User: What is the target, and where does the binder sit on it?

The target sequence: MTTPEFPRPQPYRAADDEVPEQTPALDPTAFIATLTRIGKGAAADGQPWPELHPMPGRRVALADADCALAGLRVALEMLLAAERVRQSGPHDEYVGDRVMEGLMMACLALSAQVSARMRPEE

The starting binder: DEEEEEEEDEEEEENKRRSLPSLIEALKFMLAIFKRAKSDDDEGDDIEEFIRGLFNALIPAYNFAMRLAQEVGDEESEEELNELRREMQQ

Folding the sequences together gives this model.
């Protein structure tokens, strides 16, 4: 019979057997690992591109374009939020014209990178 | 030799004046958001995806700013961008 005090680790008892660190989403080691996979041609979410591409340089270019596109989406979301605050939000929450211009320039640079990586070179 | 195209010089100076400082300010803003999101204990998938997207925006924007600083020979901006790079790798 299971002993009356079957030695399941007590959840609150400093978890001698269960010393799992909480797993916050932002483990720096996992972040660095994701960056490494992206540099080897993984997509922006860290998943590998399909292996059907016959040219490794093309895979890296497409992965780079996917990363830039994901970054562009986030930059545009930030820009849109800032623009909505500028139009109808509290005045003291506006990020300012300088940041707005810089975000627009970042979006242009990201867009240019997507375009450059997607076009075949001559 | 010639003061040909003072308009052209002024236009380039204005672009340099607006582009480089504004881009550095946007980089600082994005980095501040990135650091705040990293310190959040929220484990939502949306936060992880946002942080990856923000990092994917930071790298190309930084490279663009550094290229621009080098093209115009702005060594002070290059030094500031190098410091930002160290912060991003933190």
């Amino acid at each position: 019979m299971t002993t009356p005090e079957f030695p399941r680790p007590q959840p609150y008892r400093a978890a001698d057997d269960e010393v799992p660190e909480q797993t916050p989403a932002l483990d720096p080691t996992a972040f660095i690992a994701t960056l490494t996979r992206i540099g080897k041609g993984a997509a922006a979410d860290g998943q590998p591109w399909p292996e059907l591409h016959p040219m490794p340089g093309r895979r890296v270019a497409l992965a780079d374009a996917d990363c830039a596109l994901a970054g562009l989406r986030v930059a545009l979301e930030m820009l849109l939020a800032a623009e909505r605050v500028r139009q109808s939000g509290p005045h003291d929450e506006y990020v300012g014209d300088r940041v707005m211009e810089g975000l627009m320039m970042a979006c242009l640079a990201l867009s240019a990178q997507v375009s450059a990586r997607m076009r075949p070179e001559e | 030799d010639e003061e040909e195209e003072e308009e052209e010089d002024e236009e380039e100076e204005e672009n340099k004046r607006r582009s480089l400082p504004s881009l550095i300010e946007a980089l600082k803003f994005m980095l501040a958001i990135f650091k705040r999101a990293k310190s959040d204990d929220d484990e939502g998938d949306d936060i992880e995806e946002f942080i990856r997207g923000l990092f994917n925006a930071l790298i190309p924007a930084y490279n663009f700013a550094m290229r621009l600083a080098q093209e115009v020979g702005d060594e002070e901006s290059e030094e500031e961008l190098n410091e930002l790079r160290r912060e991003m790798q933190q």

Advisor: The target is a DUF3077 domain-containing protein. The binder, a 90-residue minibinder, lays its first two helices against a mostly helical site. Target residues Val74, Met78, Leu103 and Met105 offer nonpolar surface, Gly71, Gly102 and Ala106 leave shallow spots, and Arg98 and Glu101 supply charge. Every structure and outcome here is computed, and none is confirmed by experiment.

User: The first variant changes binder Lys38 to Met and Glu49 to Leu. Lys38 grazes target Leu26, and Glu49 has no lasting target contact. Where does it stand against the parent sequence, meaning the best design so far?

Advisor: Level in predicted binding, so the parent stays. Neither new side chain settles on the target, so the added hydrophobic surface probably goes unused.

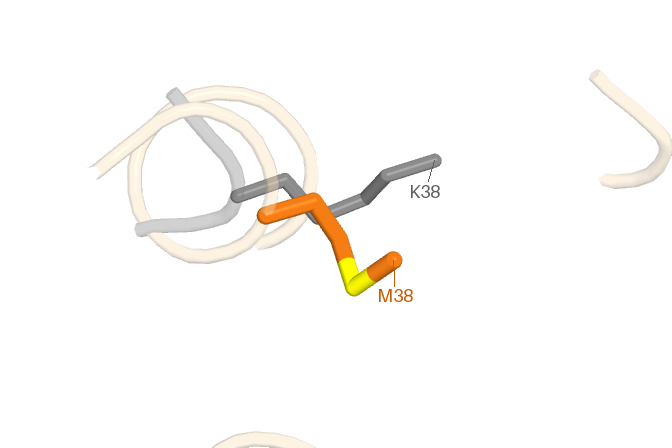
Lys38 to Met, with no target residue near enough to draw; close-ups show old side chains in gray, new ones in orange and target residues in blue. Here and below, any dashes link polar atoms that lie close in one sampled model; a bond that most other predictions lack is treated as absent in the text.

User: Arg52 brushes target Ala44 and Asp45, and Asn56 rests on target Cys67. With Arg52 to Ala and Asn56 to Gln, is binding predicted to be tighter?

Advisor: No, far weaker, and no reliable pose emerges. The longer Gln may fit poorly beside Cys67, or Arg52 may matter more than its light contacts suggest.

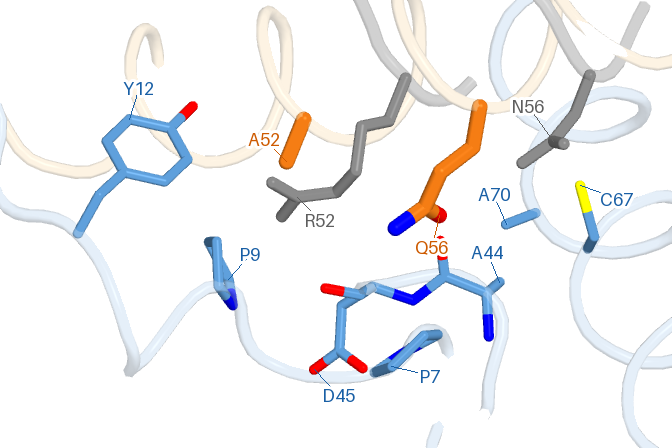
Arg52 to Ala and Asn56 to Gln, with target residues including Ala44, Asp45 and Cys67.

User: Ala61 only just reaches target Ala106. Say whether Ala61 to Thr raises predicted binding.

Advisor: It does, and this becomes the parent sequence. Thr61 packs against Ala106, while the pose shifts and binder Leu23 loses that same contact. The slightly larger, branched side chain probably fills space that Ala leaves empty.

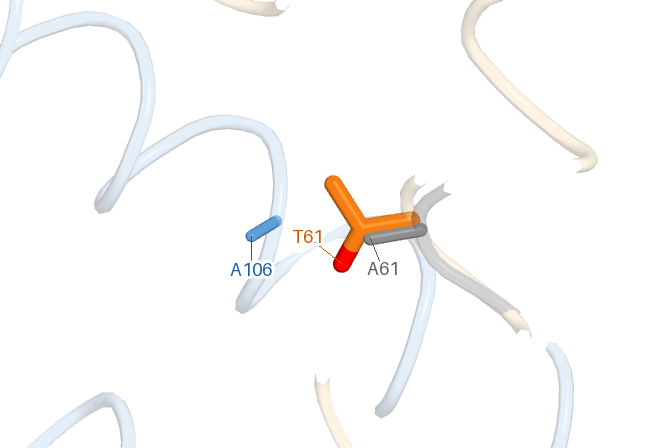
Ala61 to Thr, with target Ala106.

User: Pro21 now lies against target Arg98, and Ala26 against target Gly102 and Leu103. Where do Pro21 to Gln and Ala26 to Tyr leave the design?

Advisor: Far behind the parent in predicted binding. Gln21 hardly reaches Arg98, while Tyr26 keeps the old contacts and adds target Ala106. The pose moves: binder Phe29 loses Met78, Met30 loses Leu103, and Phe50 trades Val74 for Met78. The ring may be wedging the helices apart, though Gln21 could contribute.

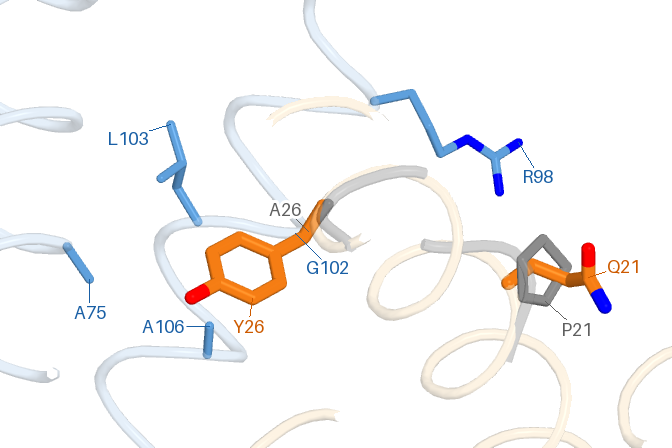
Pro21 to Gln and Ala26 to Tyr, with target Ala75, Arg98, Gly102, Leu103 and Ala106.

User: Leu23 contacts target Met105, and Ile33 target Met78. Do Leu23 to Val and Ile33 to Ser give a tighter modelled complex?

Advisor: No, about as tight, so the parent stays. Val23 still reaches Met105, Ser33 only skims Met78, and binder Glu49 gains a salt bridge with target Arg73. Either the lost bulk matters little or the bridge offsets it.

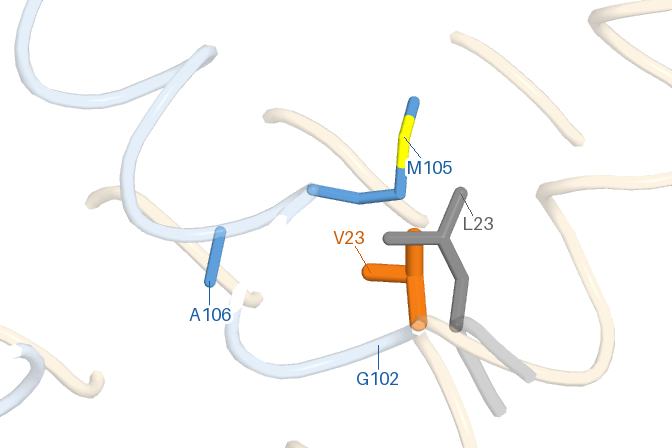
Leu23 to Val, with target Gly102, Met105 and Ala106.

User: Gly53 sits lightly against target Ala70, Gly71 and Val74, and Leu54 packs against target Val74 and Met78. Say whether Gly53 to Lys with Leu54 to Ala raises predicted binding.

Advisor: It doesn't; it lowers it sharply, leaving no dependable pose. Glycine lets helices approach closely, so Lys may not fit, but this pair alone cannot separate crowding from the loss of Leu54.

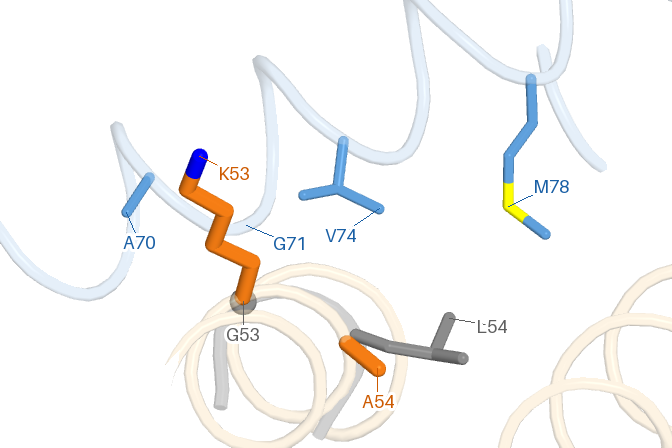
Gly53 to Lys and Leu54 to Ala, with target Ala70, Gly71, Val74 and Met78.

User: Gln89, in the binder's third helix, has no regular target partner. Where does Gln89 to Leu stand?

Advisor: Level in predicted binding, and it is not kept. Leu89 finds no partner either. The pose shifts and binder Ile33 leaves target Met78, at no apparent cost.

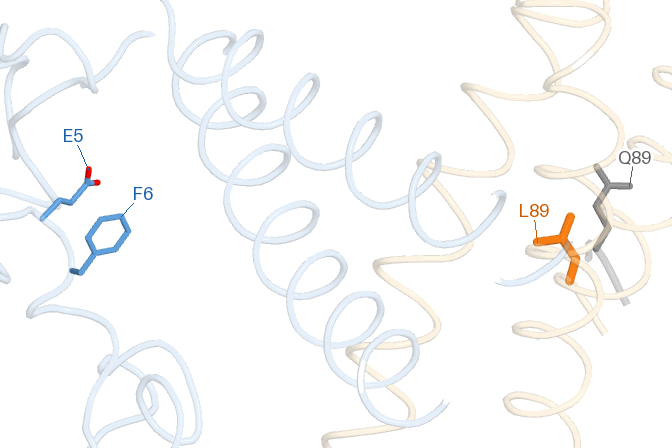
Gln89 to Leu, with target Glu5 and Phe6.

User: Gly44 is in a loop, with no stable target contact, and Pro60 meets target Leu110 and Gln113. Are Gly44 to Ser and Pro60 to Tyr predicted to tighten binding?

Advisor: Yes, and both enter the parent sequence. In a shifted pose, Tyr60 keeps those contacts, extends onto target Cys67 and Ala68, and hydrogen-bonds to the backbone of target Asp64. A broad ring with a polar tip seems to suit this spot. Ser44 makes no lasting contact, so Tyr is the likelier cause, though it is not tested alone.

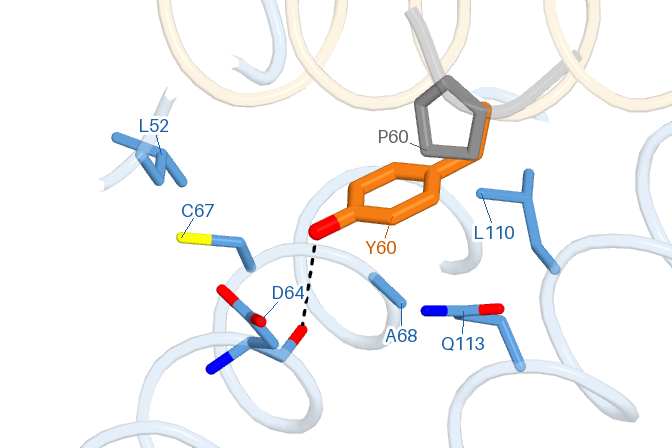
Pro60 to Tyr, with target residues including Asp64, Cys67, Ala68, Leu110 and Gln113.

User: Leu54 still lies on target Val74 and Met78. Say whether Leu54 to Lys raises expected affinity.

Advisor: It doesn't; it lowers it greatly. The pose changes, and Lys54 keeps Val74 but loses Met78. Placing a charge against this nonpolar patch is probably costly.

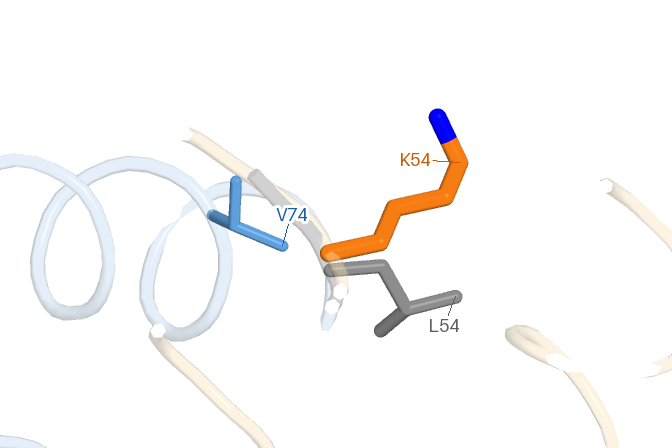
Leu54 to Lys, with target Val74.

User: Pro21 rests against target Arg98. How does Pro21 to Ile compare with the parent?

Advisor: Level in modelled binding, so Pro stays. The pose shifts, but Ile21 also packs on Arg98, suggesting that either nonpolar side chain serves.

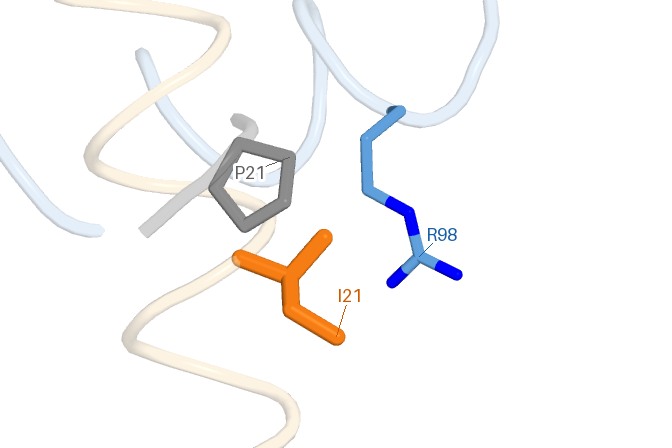
Pro21 to Ile, with target Arg98.

User: Neither Arg36 nor the loop residue Asp42 holds a target contact. Should Arg36 to Ile with Asp42 to Asn bind more tightly?

Advisor: No, the prediction is about the same, and neither is kept. Despite a shift in pose, both positions remain unengaged, which probably explains why removing their charges does little.

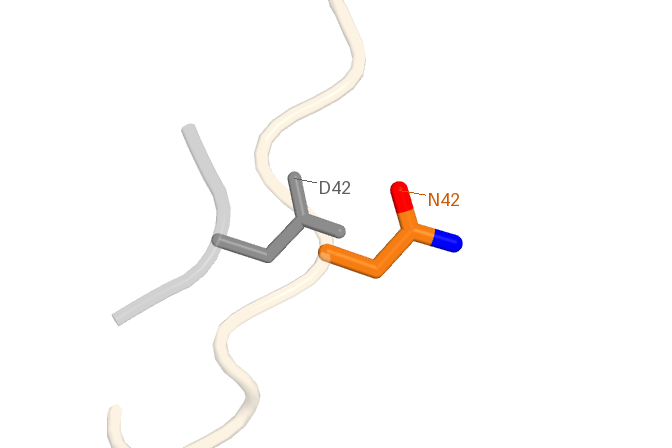
Asp42 to Asn, with no target residue close enough to show.

User: Asp46 has no steady partner on the target, while Ala57 sits on target Gly71. Say whether Asp46 to Asn with Ala57 to Arg raises predicted binding.

Advisor: It doesn't; it falls steeply, and the binder cannot be placed with confidence. Arg57 is the likelier cause, since Ala against Gly implies a close fit with little room for a long, charged side chain.

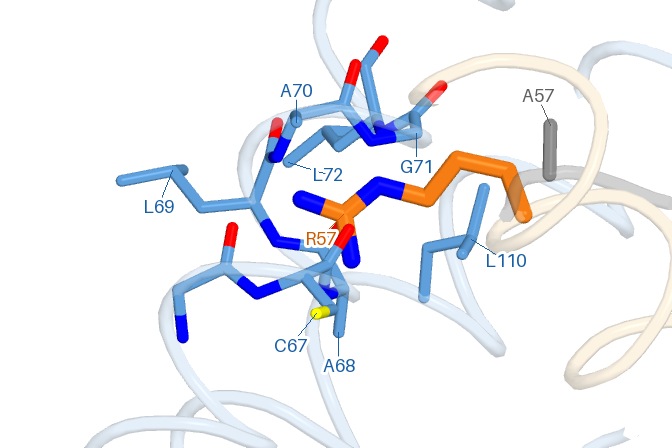
Ala57 to Arg, with target Gly71 and neighbors including Cys67, Ala68 and Leu110.

User: Leu54 contacts target Val74 and Met78, and Ile59 makes no persistent target contact. Where does a variant with Leu54 to Ala and Ile59 to Arg stand?

Advisor: Ahead in predicted binding, and it becomes the parent sequence. The pose shifts, Ala54 only grazes Val74 and Met78, and Arg59 lightly touches target Asp64 and Cys67. Arg may be attracted to Asp64, or Ala may let the helix settle, but such faint contacts don't establish the cause. Since Ala54 is tolerated here, Lys53 looks the likelier problem in the earlier pair.

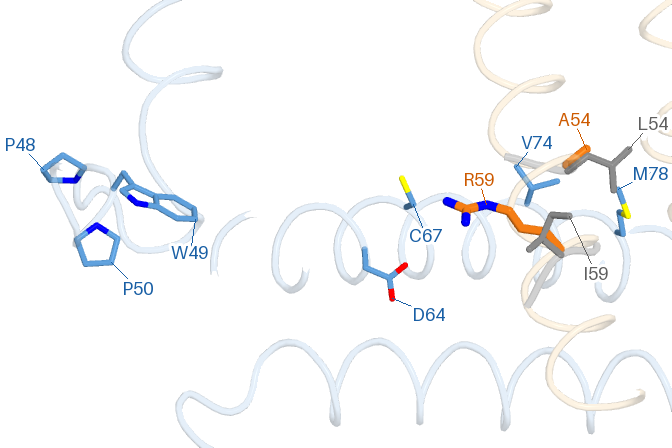
Leu54 to Ala and Ile59 to Arg, with target residues including Asp64, Cys67, Val74 and Met78.

User: Tyr60 now hydrogen-bonds to target Asp64 and its backbone, and packs against Asp64, Cys67, Ala68, Leu110 and Gln113. Phe64 covers target Ala109. Are Tyr60 to Lys and Phe64 to Leu expected to bind more tightly?

Advisor: No, much less tightly, with no trustworthy pose. Lys and Leu probably cannot replace the broad packing of the aromatic rings, though each mutation's share is unknown.

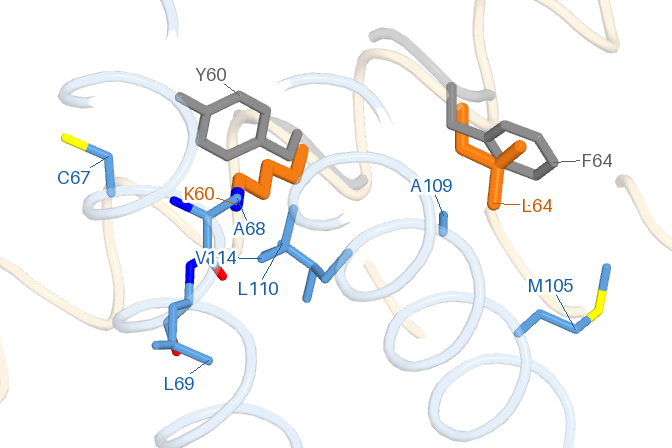
Tyr60 to Lys and Phe64 to Leu, with target residues including Cys67, Ala68, Ala109 and Leu110.

User: Ser22 packs against target Glu101 and hydrogen-bonds to it. Say whether Ser22 to Asn raises computed affinity.

Advisor: It doesn't; it is flat, so Ser stays. Asn22 bonds to and packs against both Glu101 and target Arg98, and binder Leu23 regains target Ala106. However, binder Pro21 and Glu25 lose Arg98, so the gains and losses may cancel.

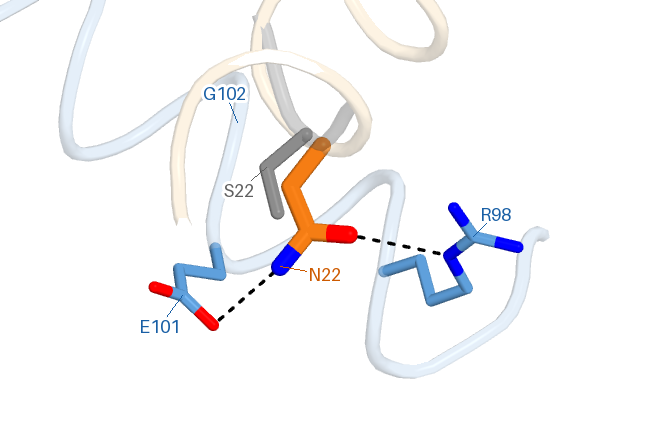
Ser22 to Asn, with target Arg98, Glu101 and Gly102.

User: Glu25 leans on target Arg98, and Gly53 skims target Ala70, Gly71 and Val74. Where do Glu25 to Arg and Gly53 to Glu put the design?

Advisor: Far behind in predicted binding, without a credible pose. Arg25 could repel Arg98, and Glu53 could crowd the target helix. Both variants replacing Gly53 fare badly, with opposite charges, which hints at a size limit, although each carries another mutation.

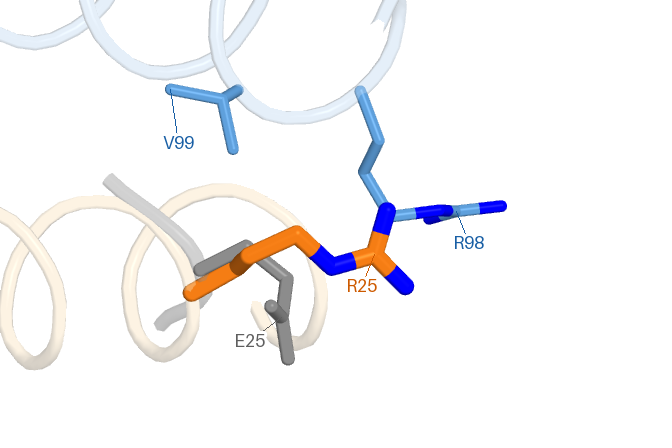
Glu25 to Arg, with target Arg98 and Val99.

User: Glu43 is a loop residue with no settled target contact. Is Glu43 to Pro predicted to bind more tightly?

Advisor: No, about as tightly, and it is not adopted. Pro43 doesn't engage the target either. Binder Ser22 gains a hydrogen bond to target Arg98, with no evident benefit.

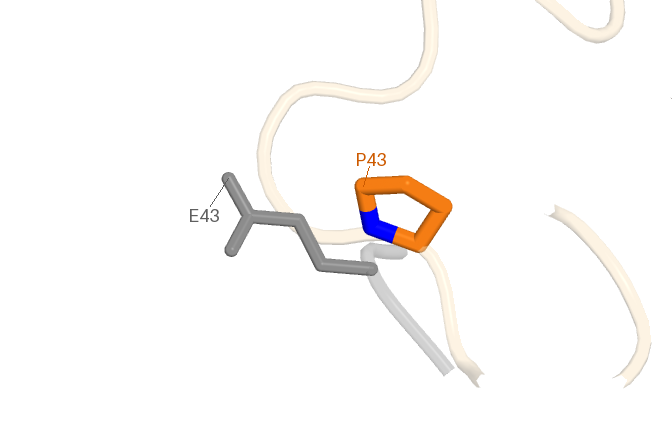
Glu43 to Pro, with no target residue within drawing range.

User: Asp42 still has no target partner. Say whether Asp42 to Asn alone raises predicted binding.

Advisor: It doesn't; binding is flat and the parent stays. Asn42 also lacks a lasting contact, so this charge appears unimportant to the interface.

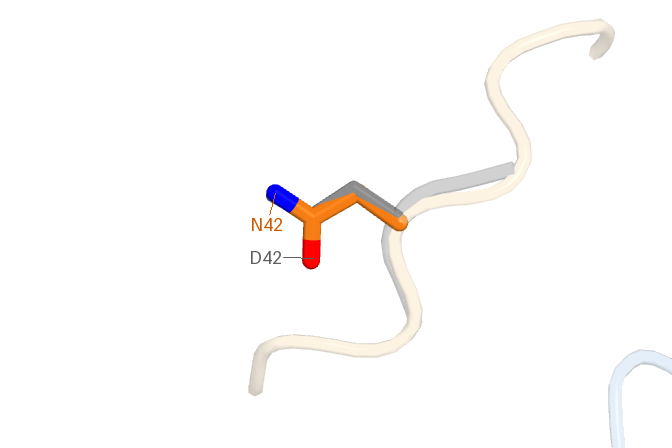
Asp42 to Asn, with no target residue near enough to appear.

User: Leu23 touches target Met105, while Ser39 has no consistent target contact. Where does Leu23 to Val with Ser39 to Ala stand?

Advisor: Level in expected binding, so neither is kept. Val23 holds Met105 and Ala39 remains unengaged. Binder Phe55 picks up target Leu35, and Phe64 picks up Met105. Again, Val seems enough at position 23.

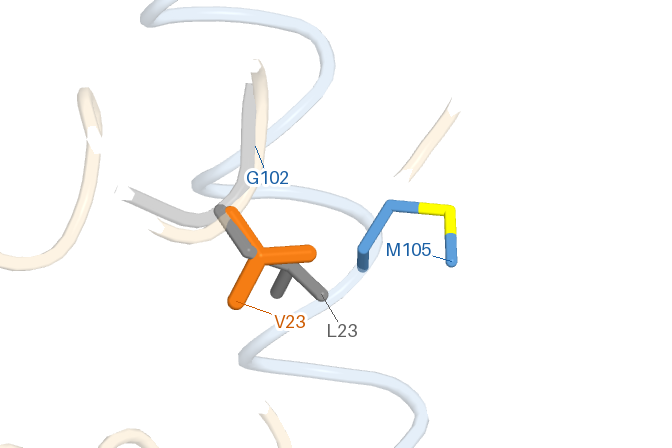
Leu23 to Val, with target Gly102 and Met105.

User: Which design is best overall?

Advisor: The one carrying Gly44 to Ser, Leu54 to Ala, Ile59 to Arg, Pro60 to Tyr and Ala61 to Thr. It is predicted to bind far better than the start, with a confidently modelled interface.

Its sequence is: DEEEEEEEDEEEEENKRRSLPSLIEALKFMLAIFKRAKSDDDESDDIEEFIRGAFNALRYTYNFAMRLAQEVGDEESEEELNELRREMQQ

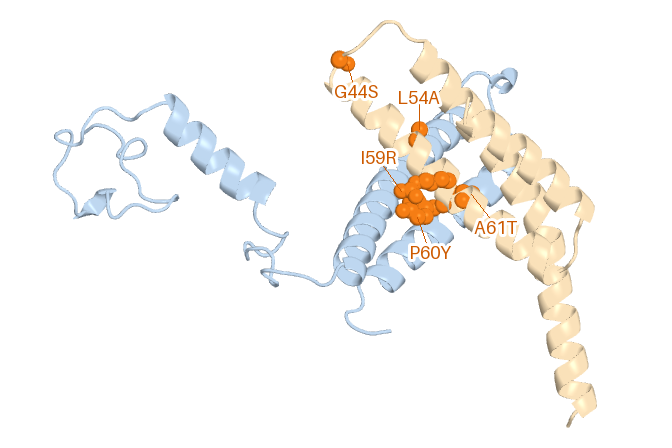
The whole final complex, with the target pale blue, the binder pale orange and side chains that differ from the start as orange spheres.

User: What does this target want from a binder?

Advisor: The predictions favor close, mostly nonpolar packing from two helices. On the first, binder Phe29 and Met30 cover target Met78 and Leu103, Leu or Val at 23 meets Met105, and a small polar residue at 22 bonds to Glu101. On the second, Phe50 covers target Val74 and Met78, Thr61 fills the space by Ala106, and Phe64 lies on Ala109. Tyr60 spans target Cys67, Ala68, Leu110 and Gln113 while bonding to Asp64, with binder Arg59 nearby.

They also favor small residues at binder positions 26, 53 and 57, which face target glycines, and keeping Glu25, Arg52 and Asn56, although that evidence comes from paired mutations. Position 54 accepts Leu, or Ala alongside Arg59. The changes to avoid are Lys at 54, bulky or charged side chains against those glycines, and giving up the rings at 60 and 64 together. Mutations confined to positions off the interface bring no predicted gain.